The target is the human UPF0696 protein C11orf68.

Target sequence: EDGFTAEHLAAEAMAADMDPWLVFDARTTPATELDAWLAKYPPSQVTRYGDPGSPNSEPVGWIAVYGQGYSPNSGDVQGLQAAWEALQTSGRPITPGTLRQLAITHHVLSGKWLMHLAPGFKLDHAWAGIARAVVEGQLQVAKVSPRAKEGGRQVICVYTDDFTDRLGVLEADSAIRAAGIKCLLTYKPDVYTYLGIYRANRWHLCPTLYESRFQLGGSARGSRVLDRANNVELT

Starting minibinder: SVTIRVEVRRGDRTYRFLFTVDSPEELRRVIKRILKFLRRLGVDEVTVEVEADSPEEAREIAEILRELFKELGFKDVTIRVEGDKVEVTGTL

Computed backbone of the complex, before any changes:
């Protein structure tokens, strides 16, 4: 309904991708340096545009940690976008299965668990736990937004390399929970982002595939995961 | 329905994103918001490509885009209309 928010978020994401990132790369940096790096660049204090008094003097789009096994591979995004344009003019139905097949065909398989937290100790603690999990190998890659405005929520993105691999996505959820994260998590494949398909879209597609809710005092899993496409609890 | 492709250049980086709107009125609102945001970011160049439902709608959309780029202070505005397709480019 409010298309302004979706398009504005896409433009903001593009701008963040264009600016420099602060990166701890475990492939080239010893794990023993992680704690000092985290103390230098807490996400609640790193500012989007380099405000006075922040640890950065230049704009920062993202703060990221790359694990030992990280191998960047966005897939054939240009081919994906071209095929999507052709599909829209073909008269063929557009369904979640259509998007899944486009992603497979063009090898655009990455996706991410998302969490939103207010700036402060809780955010910095959550990020530190995720960053350690990445460096220790339980997760492969994560990023967190810098502080863009006072009081605004920031986002931590924890990537998986194949949204079609349900077990791999669930293993990442478990690793996030093992890092002490208790907030709501949502999972979104990158294919929806590259094609500009947001929550309010004309095809009634749902870009959120899974939701994970922390389970206090419950079963041994520590979270309940809902498959949004089929409205089925996976647990 | 109208498919819109926005291409943005800042320095040596180029980014693209796509979306659809249901009418020229919605197109006006959405593109105005996007161009305002991109102007605040200080991008170098914006290209808006639109595939309309008809050549008449394409011409209507071209005029909307011309007005928006002018209103928002873009320079060196070029407009190309070919059948159902419109391409407008402007710099800041």
């Amino acid at each position: 309904e409010d298309g302004f928010t979706a398009e504005h978020l896409a433009a903001e994401a593009m701008a963040a991708d264009m600016d420099p990132w602060l990166v701890f790369d475990a492939r080239t940096t010893p794990a023993t340096e992680l704690d000092a790096w985290l103390a230098k660049y807490p996400p609640s204090q790193v500012t989007r545009y380099g405000d006075p008094g922040s640890p950065n003097s230049e704009p920062v789009g993202w703060i990221a940690v790359y694990g030992q096994g990280y191998s960047p591979n966005s897939g054939d995004v240009q081919g994906l976008q071209a095929a999507w344009e052709a599909l829209q003019t073909s008269g063929r139905p557009i369904t979640p299965g259509t998007l899944r097949q486009l992603a497979i065909t063009h090898h655009v398989l990455s996706g991410k668990w998302l969490m939103h937290l207010a700036p402060g100790f809780k955010l910095d603690h959550a990020w530190a736990g995720i960053a350690r999990a990445v460096v220790e190998g339980q997760l492969q890659v994560a990023k967190v937004s810098p502080r863009a405005k006072e009081g605004g929520r920031q986002v931590i993105c924890v990537y998986t390399d194949d949204f079609t691999d349900r077990l791999g996505v669930l293993e990442a959820d478990s690793a996030i929970r093992a890092a002490g994260i208790k907030c709501l998590l949502t999972y979104k494949p990158d294919v929806y982002t590259y094609l500009g398909i947001y929550r309010a879209n004309r095809w009634h597609l749902c870009p959120t595939l899974y939701e994970s809710r922390f389970q206090l005092g419950g079963s041994a899993r520590g979270s309940r995961v809902l498959d949004r496409a089929n409205n089925v609890e996976l647990t | 329905s109208v498919t819109i492709r926005v291409e943005v250049r800042r320095g040596d980086r180029t980014y693209r994103f796509l979306f659809t709107v249901d009418s020229p009125e919605e197109l006006r609102r959405v593109i105005k918001r996007i161009l305002k945001f991109l102007r605040r970011l200080g991008v170098d160049e914006v290209t808006v490509e639109v595939e309309a439902d008809s050549p008449e709608e394409a011409r209507e959309i071209a005029e909307i885009l011309r007005e928006l780029f002018k209103e928002l202070g873009f320079k060196d505005v070029t407009i190309r209309v070919e059948g159902d397709k419109v391409e407008v480019t402007g710099t800041l």

All structures and effects on binding described here are computed predictions, not measurements.

## Step 1: L18Y/D22E

In silico, L18Y/D22E should leave affinity as poor as that of the starting design, which remains the reference. The binder's Leu18, in strand 2, becomes aromatic, and its loop residue Asp22 lengthens by a methylene group. Neither design docks convincingly, so there are no contacts to compare.

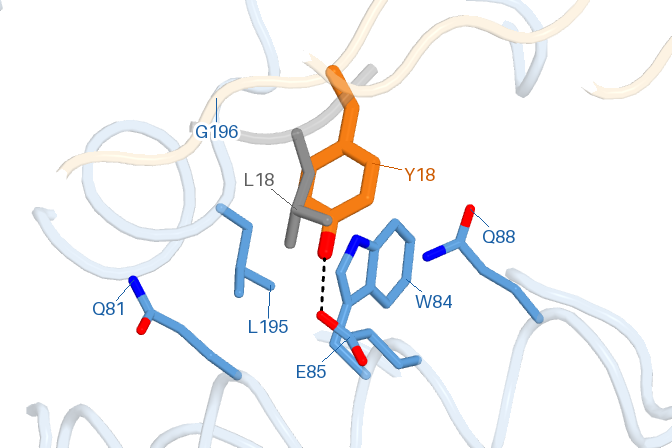
L18Y near target Gln81, Trp84, Glu85 and Leu195, with the old side chain gray, the new one orange and target residues blue. Dashes in these pictures mark polar contacts in a single prediction; some don't hold up in repeat predictions, and the text doesn't count them.

## Step 2: F19W

The F19W variant is predicted to engage the target as poorly as the reference does. A larger ring on strand 2 still leaves the binder without a defined binding mode, and the substitution is dropped.

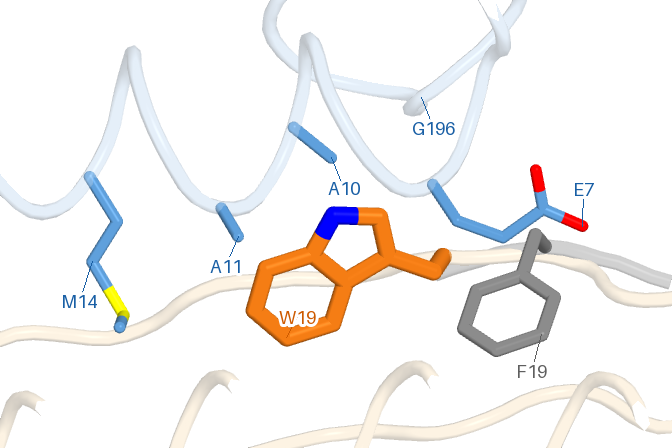
F19W with target Glu7, Ala10, Ala11 and Met14.

## Step 3: L18Y/F19W/T20V

Following L18Y/F19W/T20V, the modelled complex is just as unstable. Three consecutive substitutions make strand 2 more aromatic and swap a threonine hydroxyl for a methyl group, yet no reliable placement emerges. The reference stands.

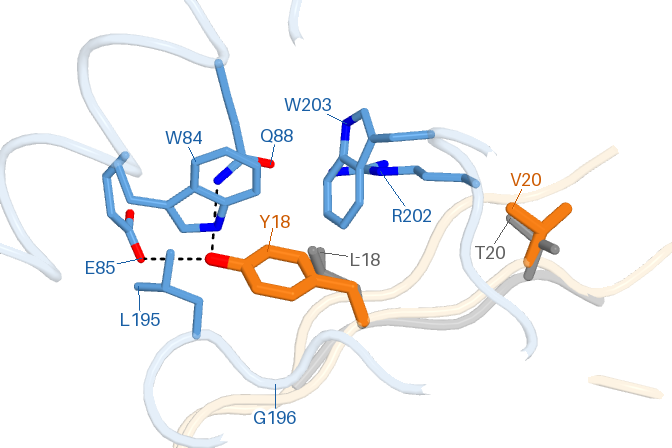
L18Y and T20V near target Trp84, Glu85, Gly196 and Trp203, with the old binder laid onto the new pose.

## Step 4: F37Q

For F37Q, the prediction is a large improvement in binding. Phe37, in binder helix 1, had no assignable partners. The binder now takes a defined position, in which Gln37 hydrogen-bonds to target Glu12 and Tyr49 and rests against target Ala15. An amide can both donate and accept hydrogen bonds, so it plausibly satisfies polar groups that a phenyl ring cannot. This variant becomes the reference.

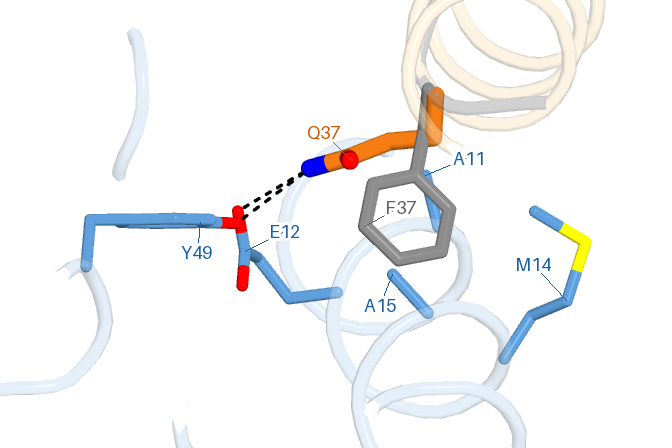
F37Q near target Glu12, Ala15 and Tyr49, with the old binder laid onto the new pose.

## Step 5: L18Y/R33L

The binder is changed by L18Y/R33L, with essentially no net effect on predicted binding. Leu18 touches target Leu195; Tyr18 keeps that contact, reaches target Gln81 and Trp84, and hydrogen-bonds to target Glu85. On the binder helix, Leu33 still lies against target Glu7 and His8 and adds Gly3, but forfeits the arginine's hydrogen bonds to target His8 and the Asp2 backbone. Binder Thr20 also loses its bond to the backbone of target Gly196. Gains and losses appear to cancel, and neither substitution is kept.

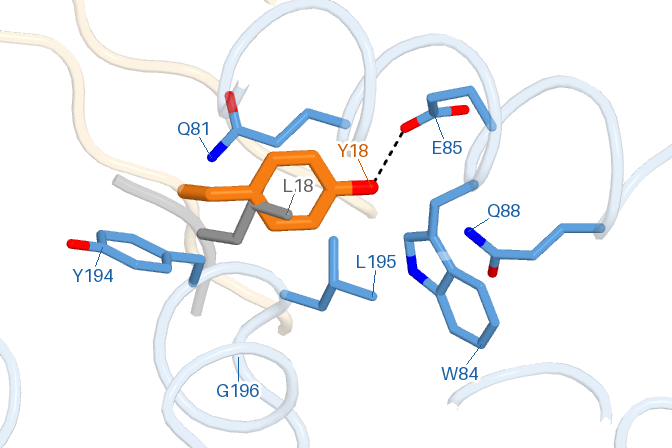
L18Y with target Gln81, Trp84, Glu85 and Leu195.

## Step 6: F19W/V30F

With F19W/V30F included, the binder is expected to outbind the reference. Trp19 covers target Ala10 and Met14, as Phe19 did. Phe30 retains the valine's contact with target Glu7 and extends to Ala10. Elsewhere, binder Leu18 meets target Glu85, and binder Thr20 gives up its bond to target Gly196 while settling against target Trp203.

An alanine leaves room on a helix surface, and the larger rings probably fill it better, although their shares of the gain cannot be separated. Both enter the reference.

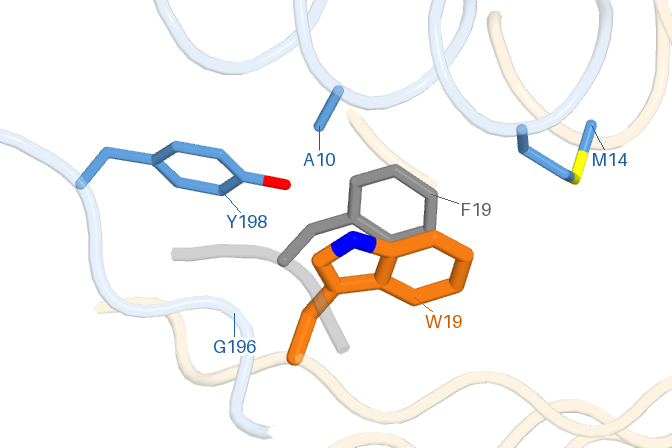
F19W with target Ala10, Met14, Gly196 and Tyr198.

## Step 7: T20V/D22E

In silico, T20V/D22E should lower affinity. The local contacts do not explain why: binder residue 20 lies against target Trp203 either way, and both acids at position 22 merely graze target Arg202. Farther off, binder Trp19 gains a hydrogen bond to target Tyr198, while binder Leu18 leaves target Glu85 and binder Arg33 loses its bond to target His8. The pair is discarded.

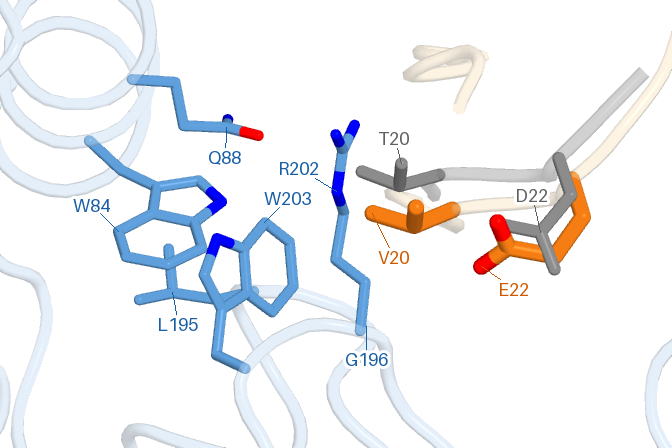
T20V and D22E with target Trp84, Gly196, Arg202 and Trp203.

## Step 8: D22E/Q37W

The D22E/Q37W variant is predicted to engage the target far less strongly than the reference does. It no longer docks in any dependable way. Binder Asp22 was only brushing target Arg202, whereas Gln37 was hydrogen-bonded to target Glu12 and Tyr49. Replacing that amide with a bulky indole is therefore the likelier cause, though this step does not isolate it. The reference is unchanged.

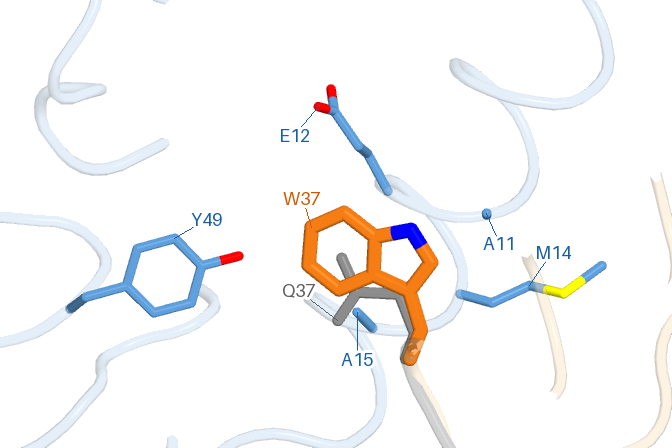
Q37W with target Ala11, Glu12, Ala15 and Tyr49.

## Step 9: L18Y/T20V/R33L/Q37W

Following L18Y/T20V/R33L/Q37W, the modelled complex is slightly more stable. The binder helix trades hydrogen bonds for packing. Trp37 lacks the glutamine's bonds but covers target Ala11, Glu12, Ala15 and Tyr49. Leu33 loses the arginine's bond to target His8, stays against Glu7 and His8, and adds Ala11. On binder strand 2, Tyr18 keeps target Gln81 but not Glu85, while Val20 remains on target Trp203 and forms a main-chain hydrogen bond with target Gly196.

The contrast with step 8 suggests that Trp37 depends on its surroundings. Positions 33 and 37 are a helical turn apart, so leucine and tryptophan may form a continuous nonpolar patch over target Ala11. The strand substitutions and the absence of D22E could also matter. All four substitutions are carried forward.

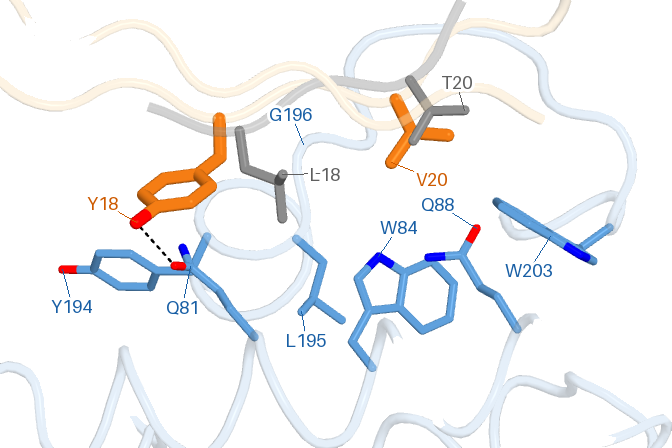
L18Y and T20V with target Gln81, Trp84, Gly196 and Trp203.

## Step 10: V8I/R10K/D22E

For V8I/R10K/D22E, the prediction is impaired binding. In binder strand 1, Ile8 touches target Met18 just as valine does. Arg10, however, hydrogen-bonds to the backbone of that methionine, which the shorter Lys10 scarcely reaches. Binder Glu22 finds no lasting partner, and the bond between binder Val20 and target Gly196 disappears. Losing the arginine's hold is a plausible cause, and none of the three substitutions is retained.

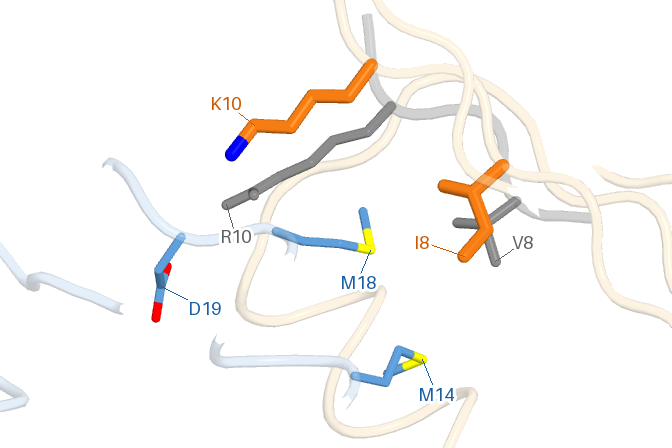
V8I and R10K with target Met14, Met18 and Asp19.

## Step 11: V8I/K32E

The binder is changed by V8I/K32E, and computed binding stays about the same. Ile8 again reproduces the valine's contact with target Met18. Binder helix position 32 has no persistent partner with either charge, which probably explains why the reversal is tolerated. Binder Asp22 gains a salt bridge to target Arg202, while binder Glu26 loses its hydrogen bond to target Tyr198. The reference stands.

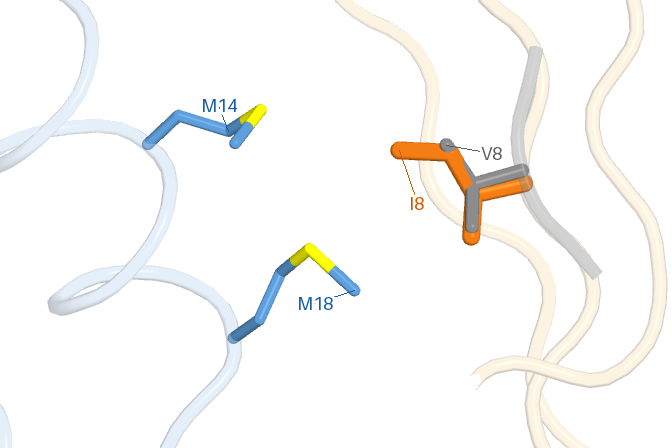
V8I with target Met14 and Met18.

## Step 12: V8I/D22E/K32E

With V8I/D22E/K32E included, the binder is expected to track the reference closely. Its Ile8 stays on target Met18, Glu32 remains unengaged, and Glu22 only skims target Asn201 and Arg202. The variant is not adopted, but it clarifies step 10: V8I and D22E are tolerated together here, which points to R10K as the liability there.

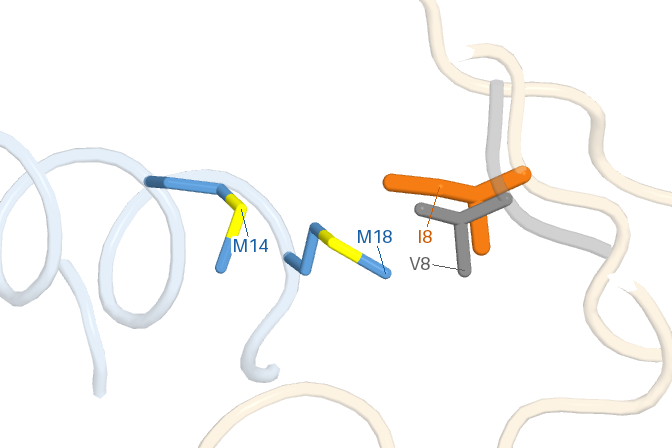
V8I beside target Met14 and Met18.

## Step 13: L33Q

In silico, L33Q should lower affinity sharply. Binder Leu33 sits against target Glu7, His8 and Ala11, whereas glutamine makes only glancing contact with these and with target Phe4. The disturbance spreads to strand 2, where Trp19 leaves target Tyr198 and Val20 loses its bond to target Gly196.

Polarity alone is an incomplete explanation, since arginine serves at position 33 alongside Gln37. Both leucine and arginine pack against the target helix, and this packing seems to be what glutamine fails to supply. Leu33 stays.

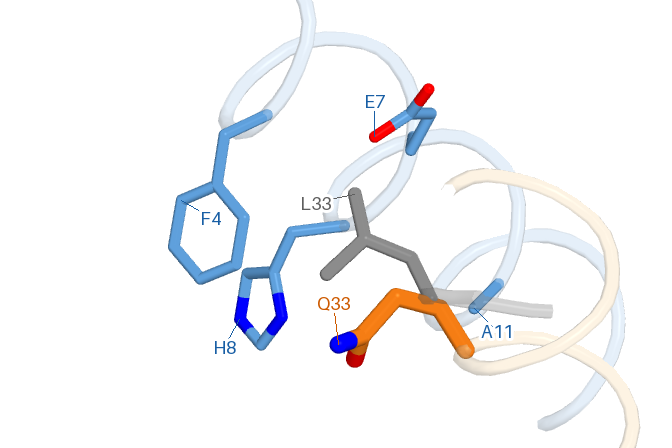
L33Q with target Phe4, Glu7, His8 and Ala11.

## Step 14: D22E/E51K

The D22E/E51K variant is predicted to engage the target more strongly than the reference does. Glu51, in binder strand 3, holds a negative charge near target Glu85. Lys51 removes that repulsion while only lightly touching target Glu85 and Thr89. Where binder Asp22 grazed target Arg202, Glu22 now lies against it and hydrogen-bonds to its backbone.

No earlier variant containing D22E improves on its reference, so charge relief is an attractive explanation, but the new loop contact may contribute too. Both substitutions are kept.

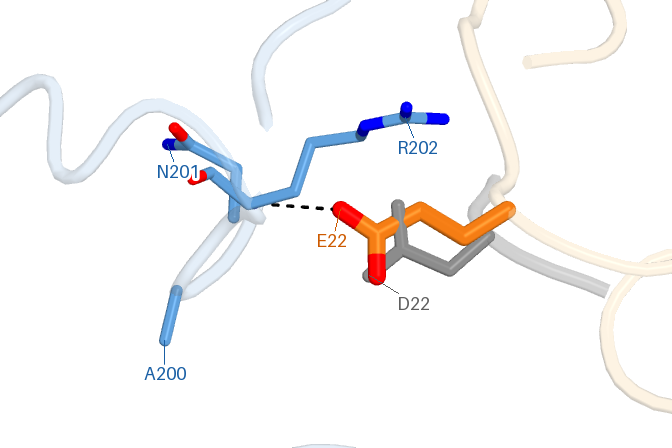
D22E with target Ala200, Asn201 and Arg202.

## What the target favors

The best design comes from step 14: SVTIRVEVRRGDRTYRFYWVVESPEELRRFIKLILKWLRRLGVDEVTVEVKADSPEEAREIAEILRELFKELGFKDVTIRVEGDKVEVTGTL

It differs from the start by L18Y/F19W/T20V/D22E/V30F/R33L/F37W/E51K. Its interface is confidently modelled, and its predicted binding is far better.

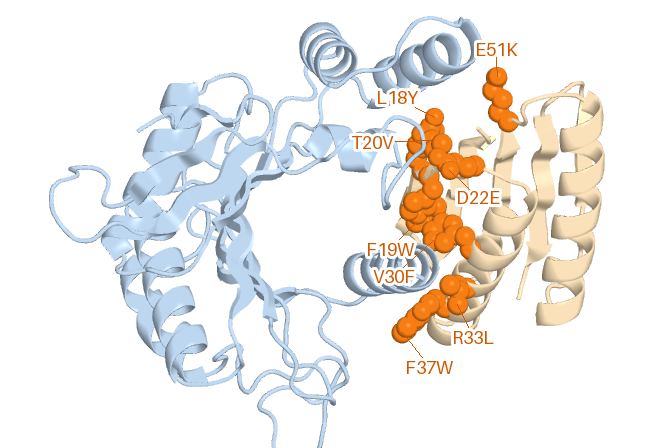
The final complex, with the target pale blue, the binder pale orange and side chains that differ from the start as orange spheres.

The predictions favor a broad nonpolar face against the target helix bearing Ala10, Ala11, Met14, Ala15 and Met18. Binder Trp19, Phe30, Leu33 and Trp37 supply it, supported by the unchanged Phe17, Ile34, Leu38 and Leu41. Positions 33 and 37 are best chosen together: hydrogen-bonding Gln37 works with arginine or leucine at 33, whereas Trp37 succeeds only in designs that also carry Leu33, Tyr18 and Val20.

On binder strand 2, the favored design places an aromatic residue at 18 against target Gln81, Trp84, Glu85 and Leu195. A small branched residue at 20 meets target Trp203, with its backbone bonded to target Gly196. At the rim, the predictions favor binder Arg10 reaching the backbone of target Met18, and Lys51 near target Glu85 in combination with Glu22 at target Arg202.

They argue against glutamine at binder position 33, against phenylalanine at 37 in the starting background and, less certainly, against lysine at 10 or an acid at 51.